# An antibody Fv against a PadR-family transcription regulator

Target sequence: MTEQMQVQLKKGALEMCVLALLARGESYAYEIASALSSGVGMGEGTIYPLMRRMQDDKLVETRLAESNSGPPRKYYRLTAAGRSAFAAQKREWRAFTTAVDTLLGER

Starting Fv: VH: QVQLVQSGAEVKKPGASVKVSCKAFGYTFTDYGLHWVRQAPGQGLEWVGWIDPFDGNTNYAQKFQGRVTMTRDTSISTAYMELSRLRSDDTAVYYCARQVSIAEAKMIWGQGTMVTVSS VL: DIQMTQSPSSVSASVGDRVTIACRASESVLVLLNWYQQRPGKAPQLLIYAISKLGSGVPSRFSGSGSGTDFTLTINSLQPEDFATYYCQQDDIESWTFGGGTKLEIK

Predicted complex (target, then binder):
């Protein structure tokens, strides 16, 4: 029950985390999945389907980049809609977490 | 050909303001955040603030809150940092630097702008 | 409110030596801990990004490691051109924090 609750809370913020990583610049799926797995503890089985949905929602787009040392790499980058969504979600998250922290008696 | 080109050196008196520009070349200006960093003579690197050129949102180091304003003009791919109420300890080289992605380390720094504040 | 503490503040070493520089964060660093090399009168140059990845054109004698709050830059077989000041940096999307720097002097 507690572990299931932690997964639910993390999923609620995961799209924003993907947007945050891509707001830094384009990246390929492995780097995003690795960063979120080590940083937030969400597995690849959650991250890849999320990124597919974000592409379907037009928040991100992909392109293939050539590689001399292996198969072409698929890069993800924010669309204009994705950058607007990130800005809005970041503001809402800051407001929400500030309110929650106040109610919990934290910073 | 990715580069950031900053405006030239400035000499100011205490109490004045300075506005440093940073023009971006070779990439989509609104796709990457831009940071401002300063370095006083013989000292370390000090973060001043950040701007998102997409929407103009900013975040400033607490030390500079209330004295710094960062803006941009997306039509000419140029960011600005204005520092007011200058004092002698604001003498430093001011750099703009583009945010790096997690996939590739293509860090771009401007050449720096020396700002000297003296009476 | 992350603070970055670098040690030592300076080190004197000979060509061919192995040099290790430490960086400690006041809070856990999840993904982006970078290292910069700065030669006198020049802008900083990215050396290591994302803890352990070499920047473009950086010789393999440089390496980065660490996790959590403790990070290390290692230079194997010091060369004359490695005489510079080195900075660690926590690289958040909207803010940066630099360590105080380590000046490497050649004996």
């Amino acid at each position: 029950m507690t572990e299931q609750m932690q997964v639910q809370l993390k999923k609620g913020a995961l799209e924003m985390c993907v947007l945050a990583l891509l707001a830094r610049g384009e990246s390929y799926a492995y780097e995003i999945a690795s960063a979120l797995s080590s940083g937030v503890g969400m597995g690849e089985g959650t991250i890849y389907p999320l990124m597919r949905r974000m592409q379907d929602d037009k928040l991100v787009e992909t392109r293939l980049a050539e590689s001399n040392s292996g198969p072409p790499r698929k890069y993800y980058r924010l669309t204009a809609a994705g950058r607007s969504a990130f800005a809005a979600q970041k503001r809402e998250w800051r407001a929400f977490t500030t309110a929650v922290d106040t109610l919990l008696g934290e910073r | 050909q990715v580069q950031l080109v900053q405006s030239g050196a400035e000499v100011k008196k205490p109490g004045a303001s300075v506005k440093v520009s940073c023009k971006a070349f070779g990439y989509t200006f609104t796709d990457y955040g831009l940071h401002w960093v300063r370095q006083a003579p013989g000292q370390g690197l000090e973060w001043v603030g950040w701007i998102d050129p997409f929407d103009g949102n900013t975040n400033y180091a607490q030390k500079f809150q209330g004295r710094v304003t960062m803006t941009r003009d997306t039509s000419i791919s140029t960011a600005y940092m204005e520092l007011s109420r200058l004092r002698s300890d604001d003498t430093a080289v001011y750099y703009c630097a583009r945010q790096v992605s997690i996939a590739e380390a293509k860090m771009i720094w401007g050449q720096g702008t020396m700002v000297t504040v003296s009476s | 409110d992350i603070q970055m503490t670098q040690s030592p503040s300076s080190v004197s070493a000979s060509v061919g030596d192995r040099v290790t520089i430490a960086c400690r964060a006041s809070e856990s660093v999840l993904v982006l801990l970078n290292w910069y090399q700065q030669r006198p009168g020049k802008a900083p140059q990215l050396l290591i990004y994302a803890i352990s990845k070499l920047g473009s054109g950086v010789p393999s004698r440089f390496s980065g490691s660490g996790s959590g709050t403790d990070f290390t830059l290692t230079i194997n077989s010091l060369q004359p051109e490695d005489f510079a000041t080195y900075y660690c940096q926590q690289d958040d999307i909207e803010s940066w924090t630099f360590g105080g720097g380590t000046k490497l002097e050649i004996k």

The target was a transcription regulator containing a PadR N-terminal domain. All structures and binding changes described here were computed, and none was observed experimentally. Binder residues carry the prefix H: or L: for the heavy or light chain, and target residues have no prefix. Numbering runs sequentially along each chain rather than following an antibody scheme.

The site spanned a helix bearing L21, A23 and R24, the loop from G25 to Y28, and a helix bearing E31 to G39. A strand contributed R77, and a further helix contributed A80 to K90. In the starting model, CDR-H3 lay along the loop, CDR-H1 and CDR-H2 reached R83, and both chains met at R24. Each trial was built on and compared with the best design so far, called the template.

## CDR-L1 beside A35 and G39

Under L:L30->I, the interface was predicted to become neither stronger nor weaker. Both isomers rested against G39, suggesting that the position of the branch mattered little there. Elsewhere, H:V100 lost its backbone hydrogen bond to R24 and L:I93 its packing against A23, at no evident cost. The starting design remained the template.

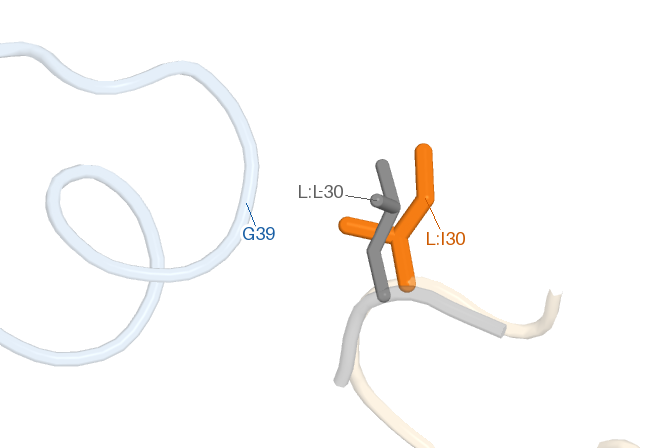
L:L30->I beside G39, with the old side chain gray, the new one orange and the target blue. Each close-up shows one of several predicted models, with close polar atoms joined by dashes; a bond that most other predictions lack is treated as absent in the text.

With L:V31->L introduced, modelled binding stayed about the same. Valine had lain against A35, whereas leucine found no lasting contact, so this small hydrophobic contact probably contributed little. Valine was retained.

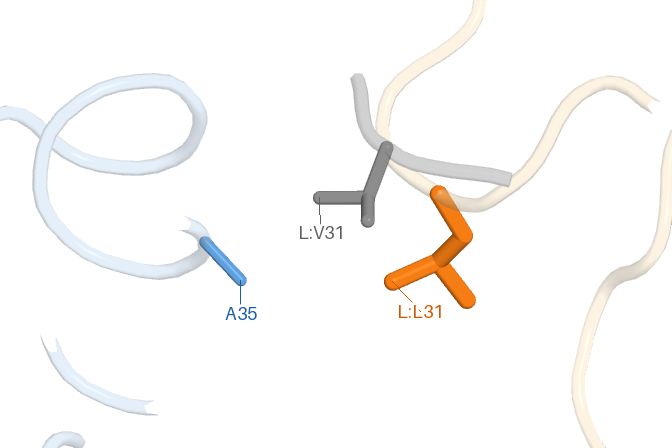
L:V31->L beside A35 of the target.

## Around R24, the adjoining loop and R83

Engineered into the template together, H:D52->Q, H:Q99->Y and H:V100->Y loosened predicted binding. The original residues had supplied, respectively, a salt bridge to R83, packing against R24 and a backbone hydrogen bond to R24. The variant could not be placed reliably on the target. Charge loss or crowding by the tyrosines may have been responsible, and none of the substitutions was kept.

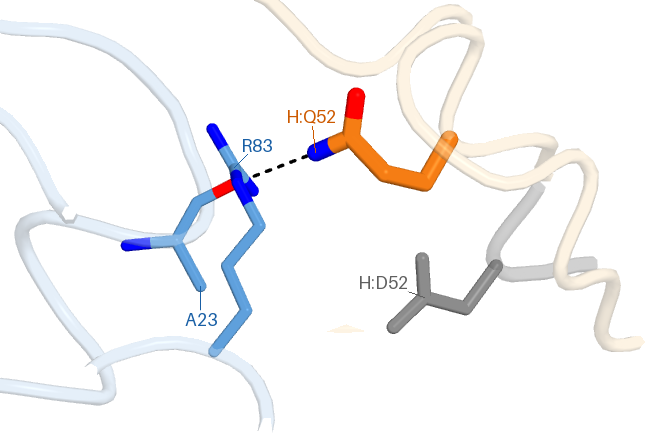
H:D52->Q with target residues A23 and R83.

The computed interaction between the target and the variant carrying H:I102->T, L:K53->N and L:E94->D suffered greatly. H:I102 had nestled among L21, S27, E31 and I32, while L:K53 had paired with E31, and L:E94 with K90 and R94. No dependable binding geometry emerged. A smaller, more polar side chain, a lost positive charge and a shortened acid could each have contributed, and the template stood.

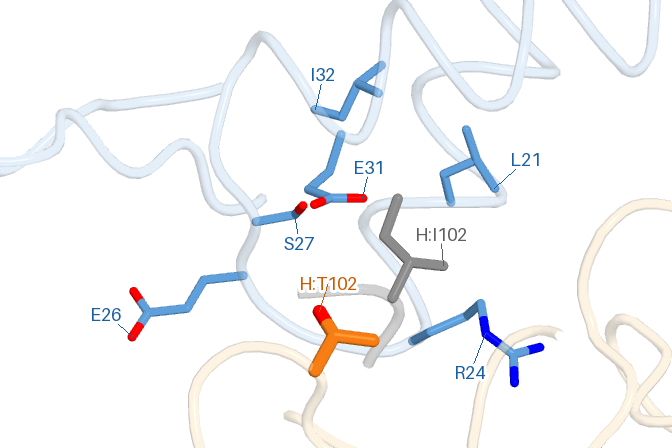
H:I102->T laid onto the earlier design's pose, among L21, R24, E26, S27, E31 and I32.

When introduced alone, H:Q99->E severely impaired predicted binding and was discarded. Glutamine had packed against R24, and the glutamate variant had no well-defined placement. An acid beside arginine might seem attractive, but R24 already formed a salt bridge with L:D91. Plausibly, this confined position could not repay the cost of stripping water from a second carboxylate.

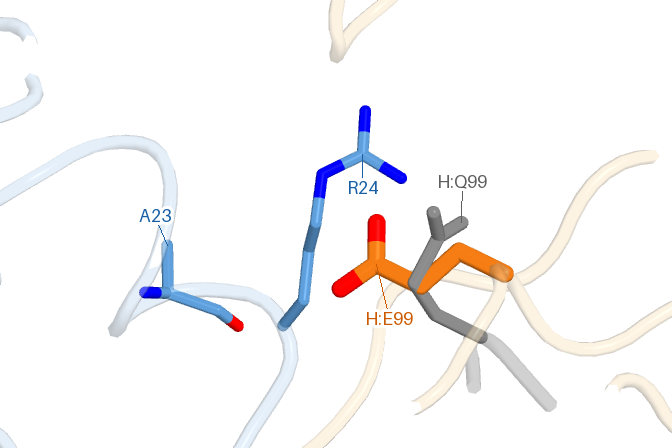
H:Q99->E near A23 and R24.

Under H:D31->G, H:F54->S and H:D55->E, the modelled interface became weaker. H:D31 had made a backbone hydrogen bond to R83 and H:F54 had leaned on the same arginine, while H:D55 had no regular partner. The new contacts were uncertain. Removal of the aromatic surface and the flexibility of glycine were both possible causes, and the set was dropped.

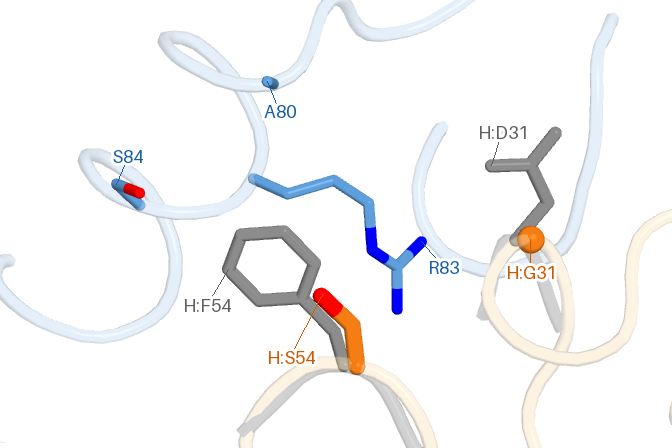
H:D31->G and H:F54->S laid onto the earlier design's pose, with A80, R83 and S84.

Built into the template, H:D31->Y, H:Y32->E and L:D92->Q greatly loosened computed binding. H:D31 had bonded to R83, H:Y32 had covered R24 and G25, and L:D92 had only grazed R24. The variant settled into no trustworthy pose and was set aside. The former contacts pointed toward the CDR-H1 substitutions, although the trial did not isolate them.

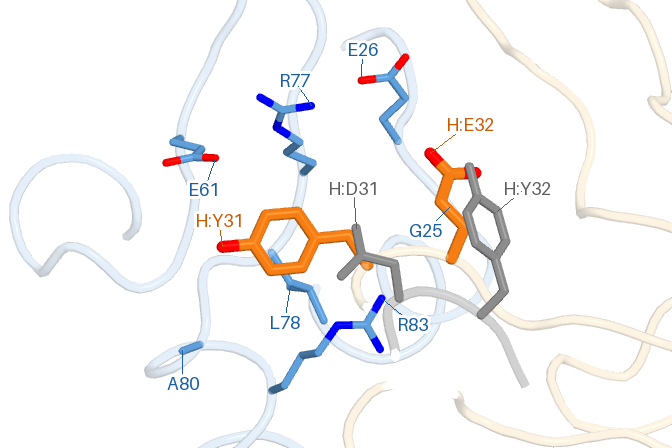
H:D31->Y and H:Y32->E with target residues including G25, E26, R77 and R83.

## CDR-L1 and the heavy-chain contacts with R83

The predicted interaction between the target and the L:L32->F variant benefited. Leucine had packed against R24 alone, whereas phenylalanine also reached L21. Its broad ring probably suited a surface formed by an arginine and an aliphatic side chain. Elsewhere, H:D31 gained a salt bridge to R83, and H:V100 lost its backbone hydrogen bond to R24. This variant became the template.

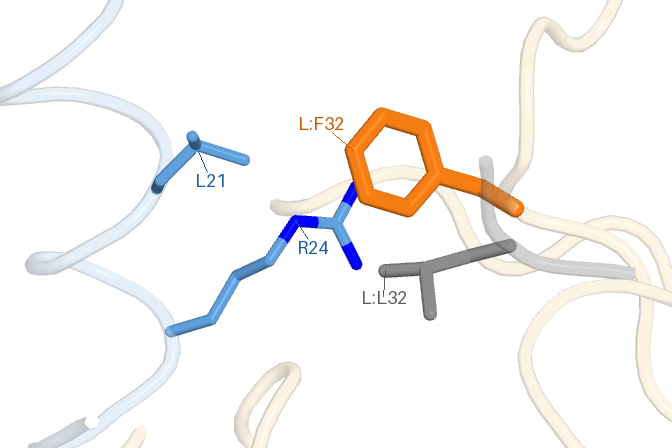
L:L32->F beside L21 and R24 of the target.

When introduced together, H:D55->F, L:V31->I and L:E94->N improved modelled binding. H:F55 lay against R83, where aspartate had made no stable contact. L:I31 packed against A35, whereas valine in this template had merely brushed S38. L:N94 gave up the salt bridge to K90 and scarcely reached it. The added packing may have outweighed that loss, but no single substitution could be credited. All three were carried forward.

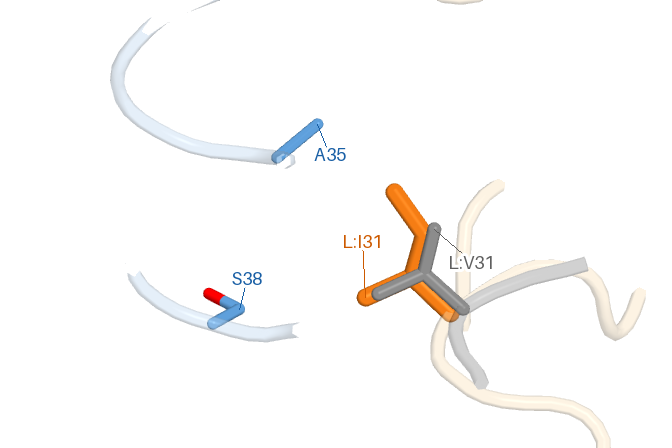
L:V31->I with A35 and S38.

Under H:D31->S, the interface was predicted to become weaker. Aspartate by now formed salt bridges with both R77 and R83, besides its backbone hydrogen bond to R83, and serine made only glancing contacts. H:T28 gained a hydrogen bond to R77, but H:Y32 and L:I93 lost their packing against R24. The paired arginines apparently favored a negative charge, and aspartate stayed.

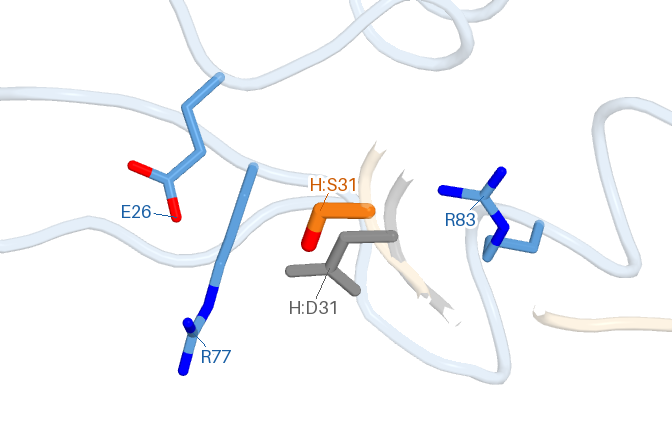
H:D31->S with E26, R77 and R83.

## The CDR3 loops near R24

With L:D92->N introduced, computed binding stayed about the same. Acid and amide alike only skimmed R24, which suggested that this charge was dispensable. The template was unchanged.

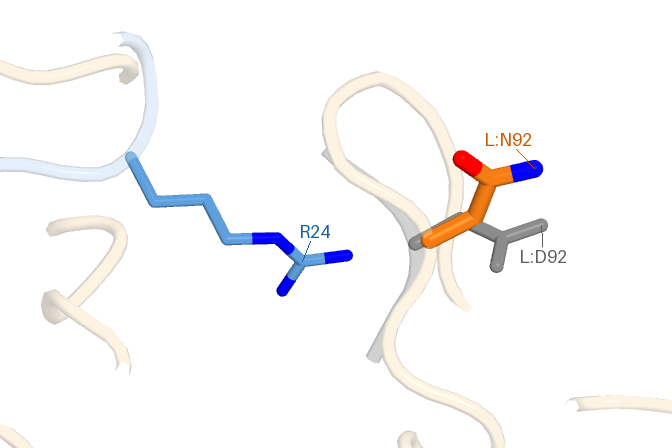
L:D92->N beside R24.

Engineered into the template, H:V100->L tightened predicted binding and was adopted. Both valine and leucine made only marginal contact with R24, so the local contacts did not explain the gain. L:I31 acquired packing against S38, perhaps through a small adjustment in how the Fv sat.

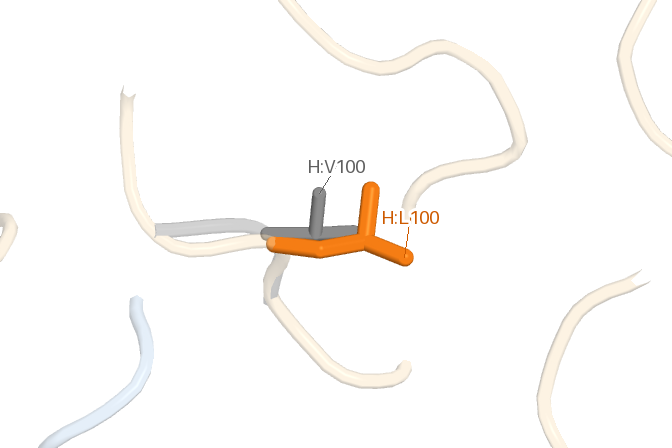
H:V100->L, with no target residue close enough to be drawn.

The modelled interaction between the target and the L:D92->G variant was essentially unaffected. Glycine, like aspartate, hardly met R24. Together with the asparagine result, this implied that the side chain did little at the interface. Aspartate was retained.

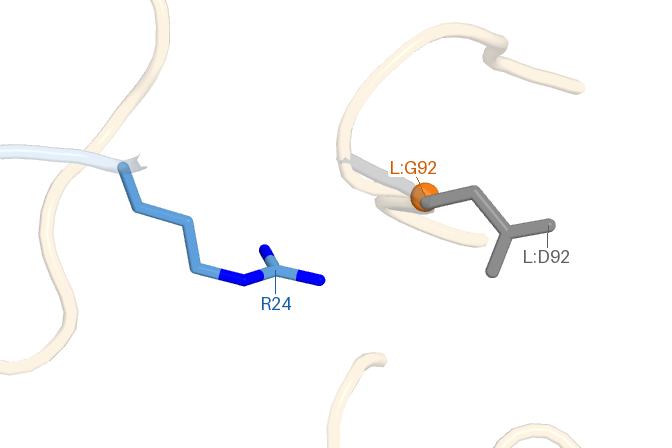
L:D92->G beside R24.

## Across the heavy- and light-chain faces

When introduced together, H:D31->S, H:A105->P and L:I93->V severely impaired predicted binding. Serine traded the bonds to R77 and R83 for a hydrogen bond and packing with E26. Proline, like alanine, stayed clear of the target, and valine kept the contacts of isoleucine with A23 and R24. H:T30 and H:D52 gained polar bonds to R83 and H:Y32 reached E26, while L:I31 lost S38. Serine alone had been less costly in an earlier template, so a proline constraint on CDR-H3 or the smaller valine may have added to the penalty. None was kept.

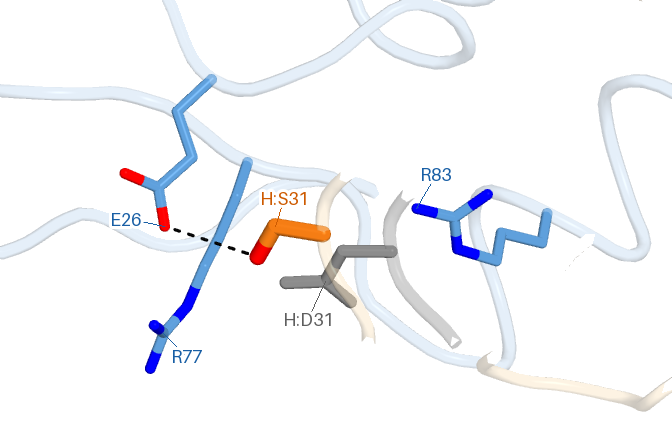
H:D31->S among target residues E26, R77 and R83.

Under H:F54->H, H:Q99->E and L:L30->I, the computed interface became much weaker. H:F54 had covered A80 and R83, H:Q99 had lain against R24, and L:L30 had just reached G39. The new contacts could not be assigned. The earlier single substitutions made glutamate the likeliest cause and isoleucine an unlikely one, leaving the effect of histidine unresolved. The template stood.

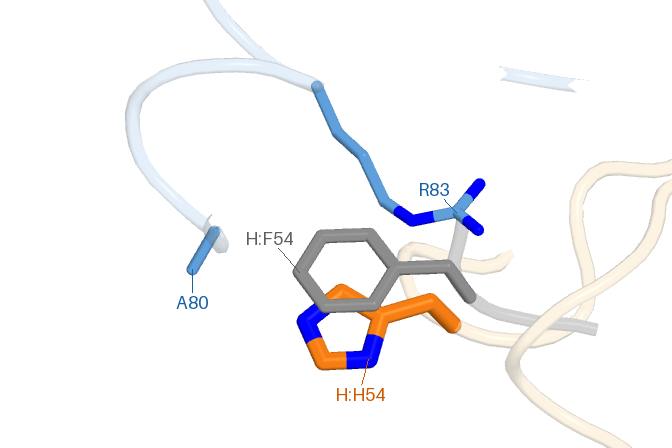
H:F54->H beside A80 and R83.

With H:F54->E, H:I102->H and L:D91->R introduced, predicted binding weakened sharply, and no reliable complex emerged. Polar side chains replaced the ring against A80 and R83 and the isoleucine among L21, S27, E31 and I32. L:D91 had held R24 by a salt bridge and a backbone hydrogen bond, and arginine there would be expected to repel it. Any of these changes might have mattered, and all were discarded.

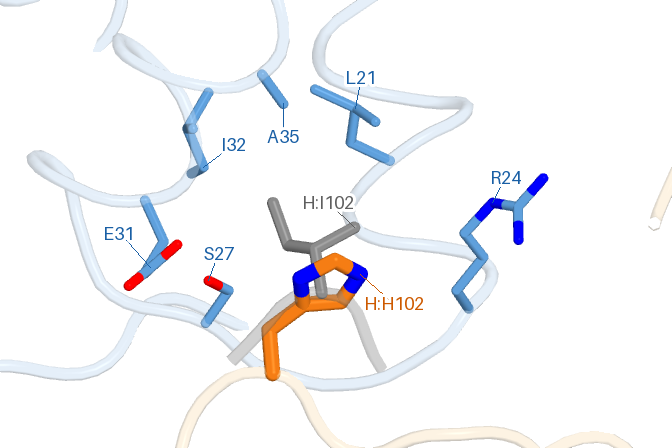
H:I102->H laid onto the earlier design's pose, with L21, R24, S27, E31, I32 and A35.

Engineered into the template, L:F32->I loosened modelled binding. Isoleucine kept the contact with R24 but lost L21, and L:I31 no longer packed against S38. Since leucine had also fallen short of L21, the reach and flat face of the ring seemed to matter beyond hydrophobicity alone. Phenylalanine stayed.

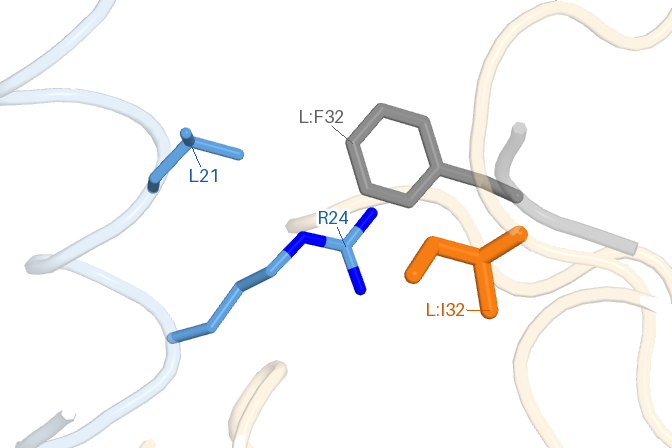
L:F32->I with target residues L21 and R24.

The predicted interaction between the target and the H:K106->E variant was largely unaffected. Neither side chain engaged the target consistently, which probably explained why a charge reversal was tolerated. Lysine was retained.

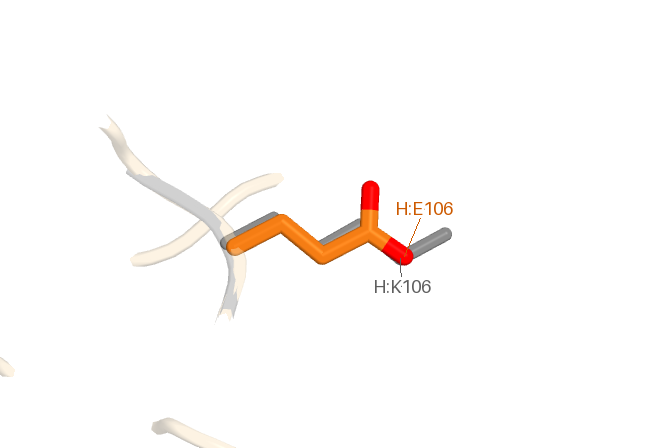
H:K106->E, with no target residue near enough to appear.

## The interface as a whole

The best design combined H:D55->F, H:V100->L, L:V31->I, L:L32->F and L:E94->N. Its predicted binding was far better than that of the starting Fv, and its interface was modelled with confidence.

Final Fv: VH: QVQLVQSGAEVKKPGASVKVSCKAFGYTFTDYGLHWVRQAPGQGLEWVGWIDPFFGNTNYAQKFQGRVTMTRDTSISTAYMELSRLRSDDTAVYYCARQLSIAEAKMIWGQGTMVTVSS VL: DIQMTQSPSSVSASVGDRVTIACRASESVLIFLNWYQQRPGKAPQLLIYAISKLGSGVPSRFSGSGSGTDFTLTINSLQPEDFATYYCQQDDINSWTFGGGTKLEIK

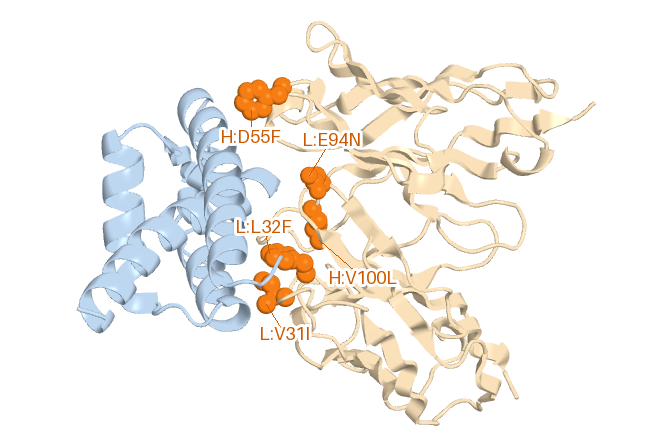
The whole final complex, with the target pale blue, the binder pale orange and the side chains that differ from the start as orange spheres.

The predictions favored a binder that enclosed R24 with an acid at L:D91, a neutral amide at H:Q99, and packing from H:Y32, L:I93 and L:F32, whose ring also reached L21. At R77 and R83, they favored the carboxylate of H:D31, with the aromatic H:F54 and H:F55 lying along the helix from A80 to A87. On the other flank, hydrophobic H:I102 sat among L21, S27, E31 and I32, H:S101 bonded to the backbone of E26, and L:K53 paired with E31. Single substitutions directly supported H:D31, H:Q99, L:F32 and the largely indirect H:L100. The other preferences rested on contacts or combined substitutions.

The clearest things to avoid, by these predictions, were an acid in place of H:Q99, serine in place of H:D31 and an aliphatic residue in place of L:F32. Combinations that made H:F54 or H:I102 polar, or reversed the charge of L:D91, also fared poorly. The peripheral L:L30, L:D92 and H:K106 tolerated the single substitutions tried, without predicted gain.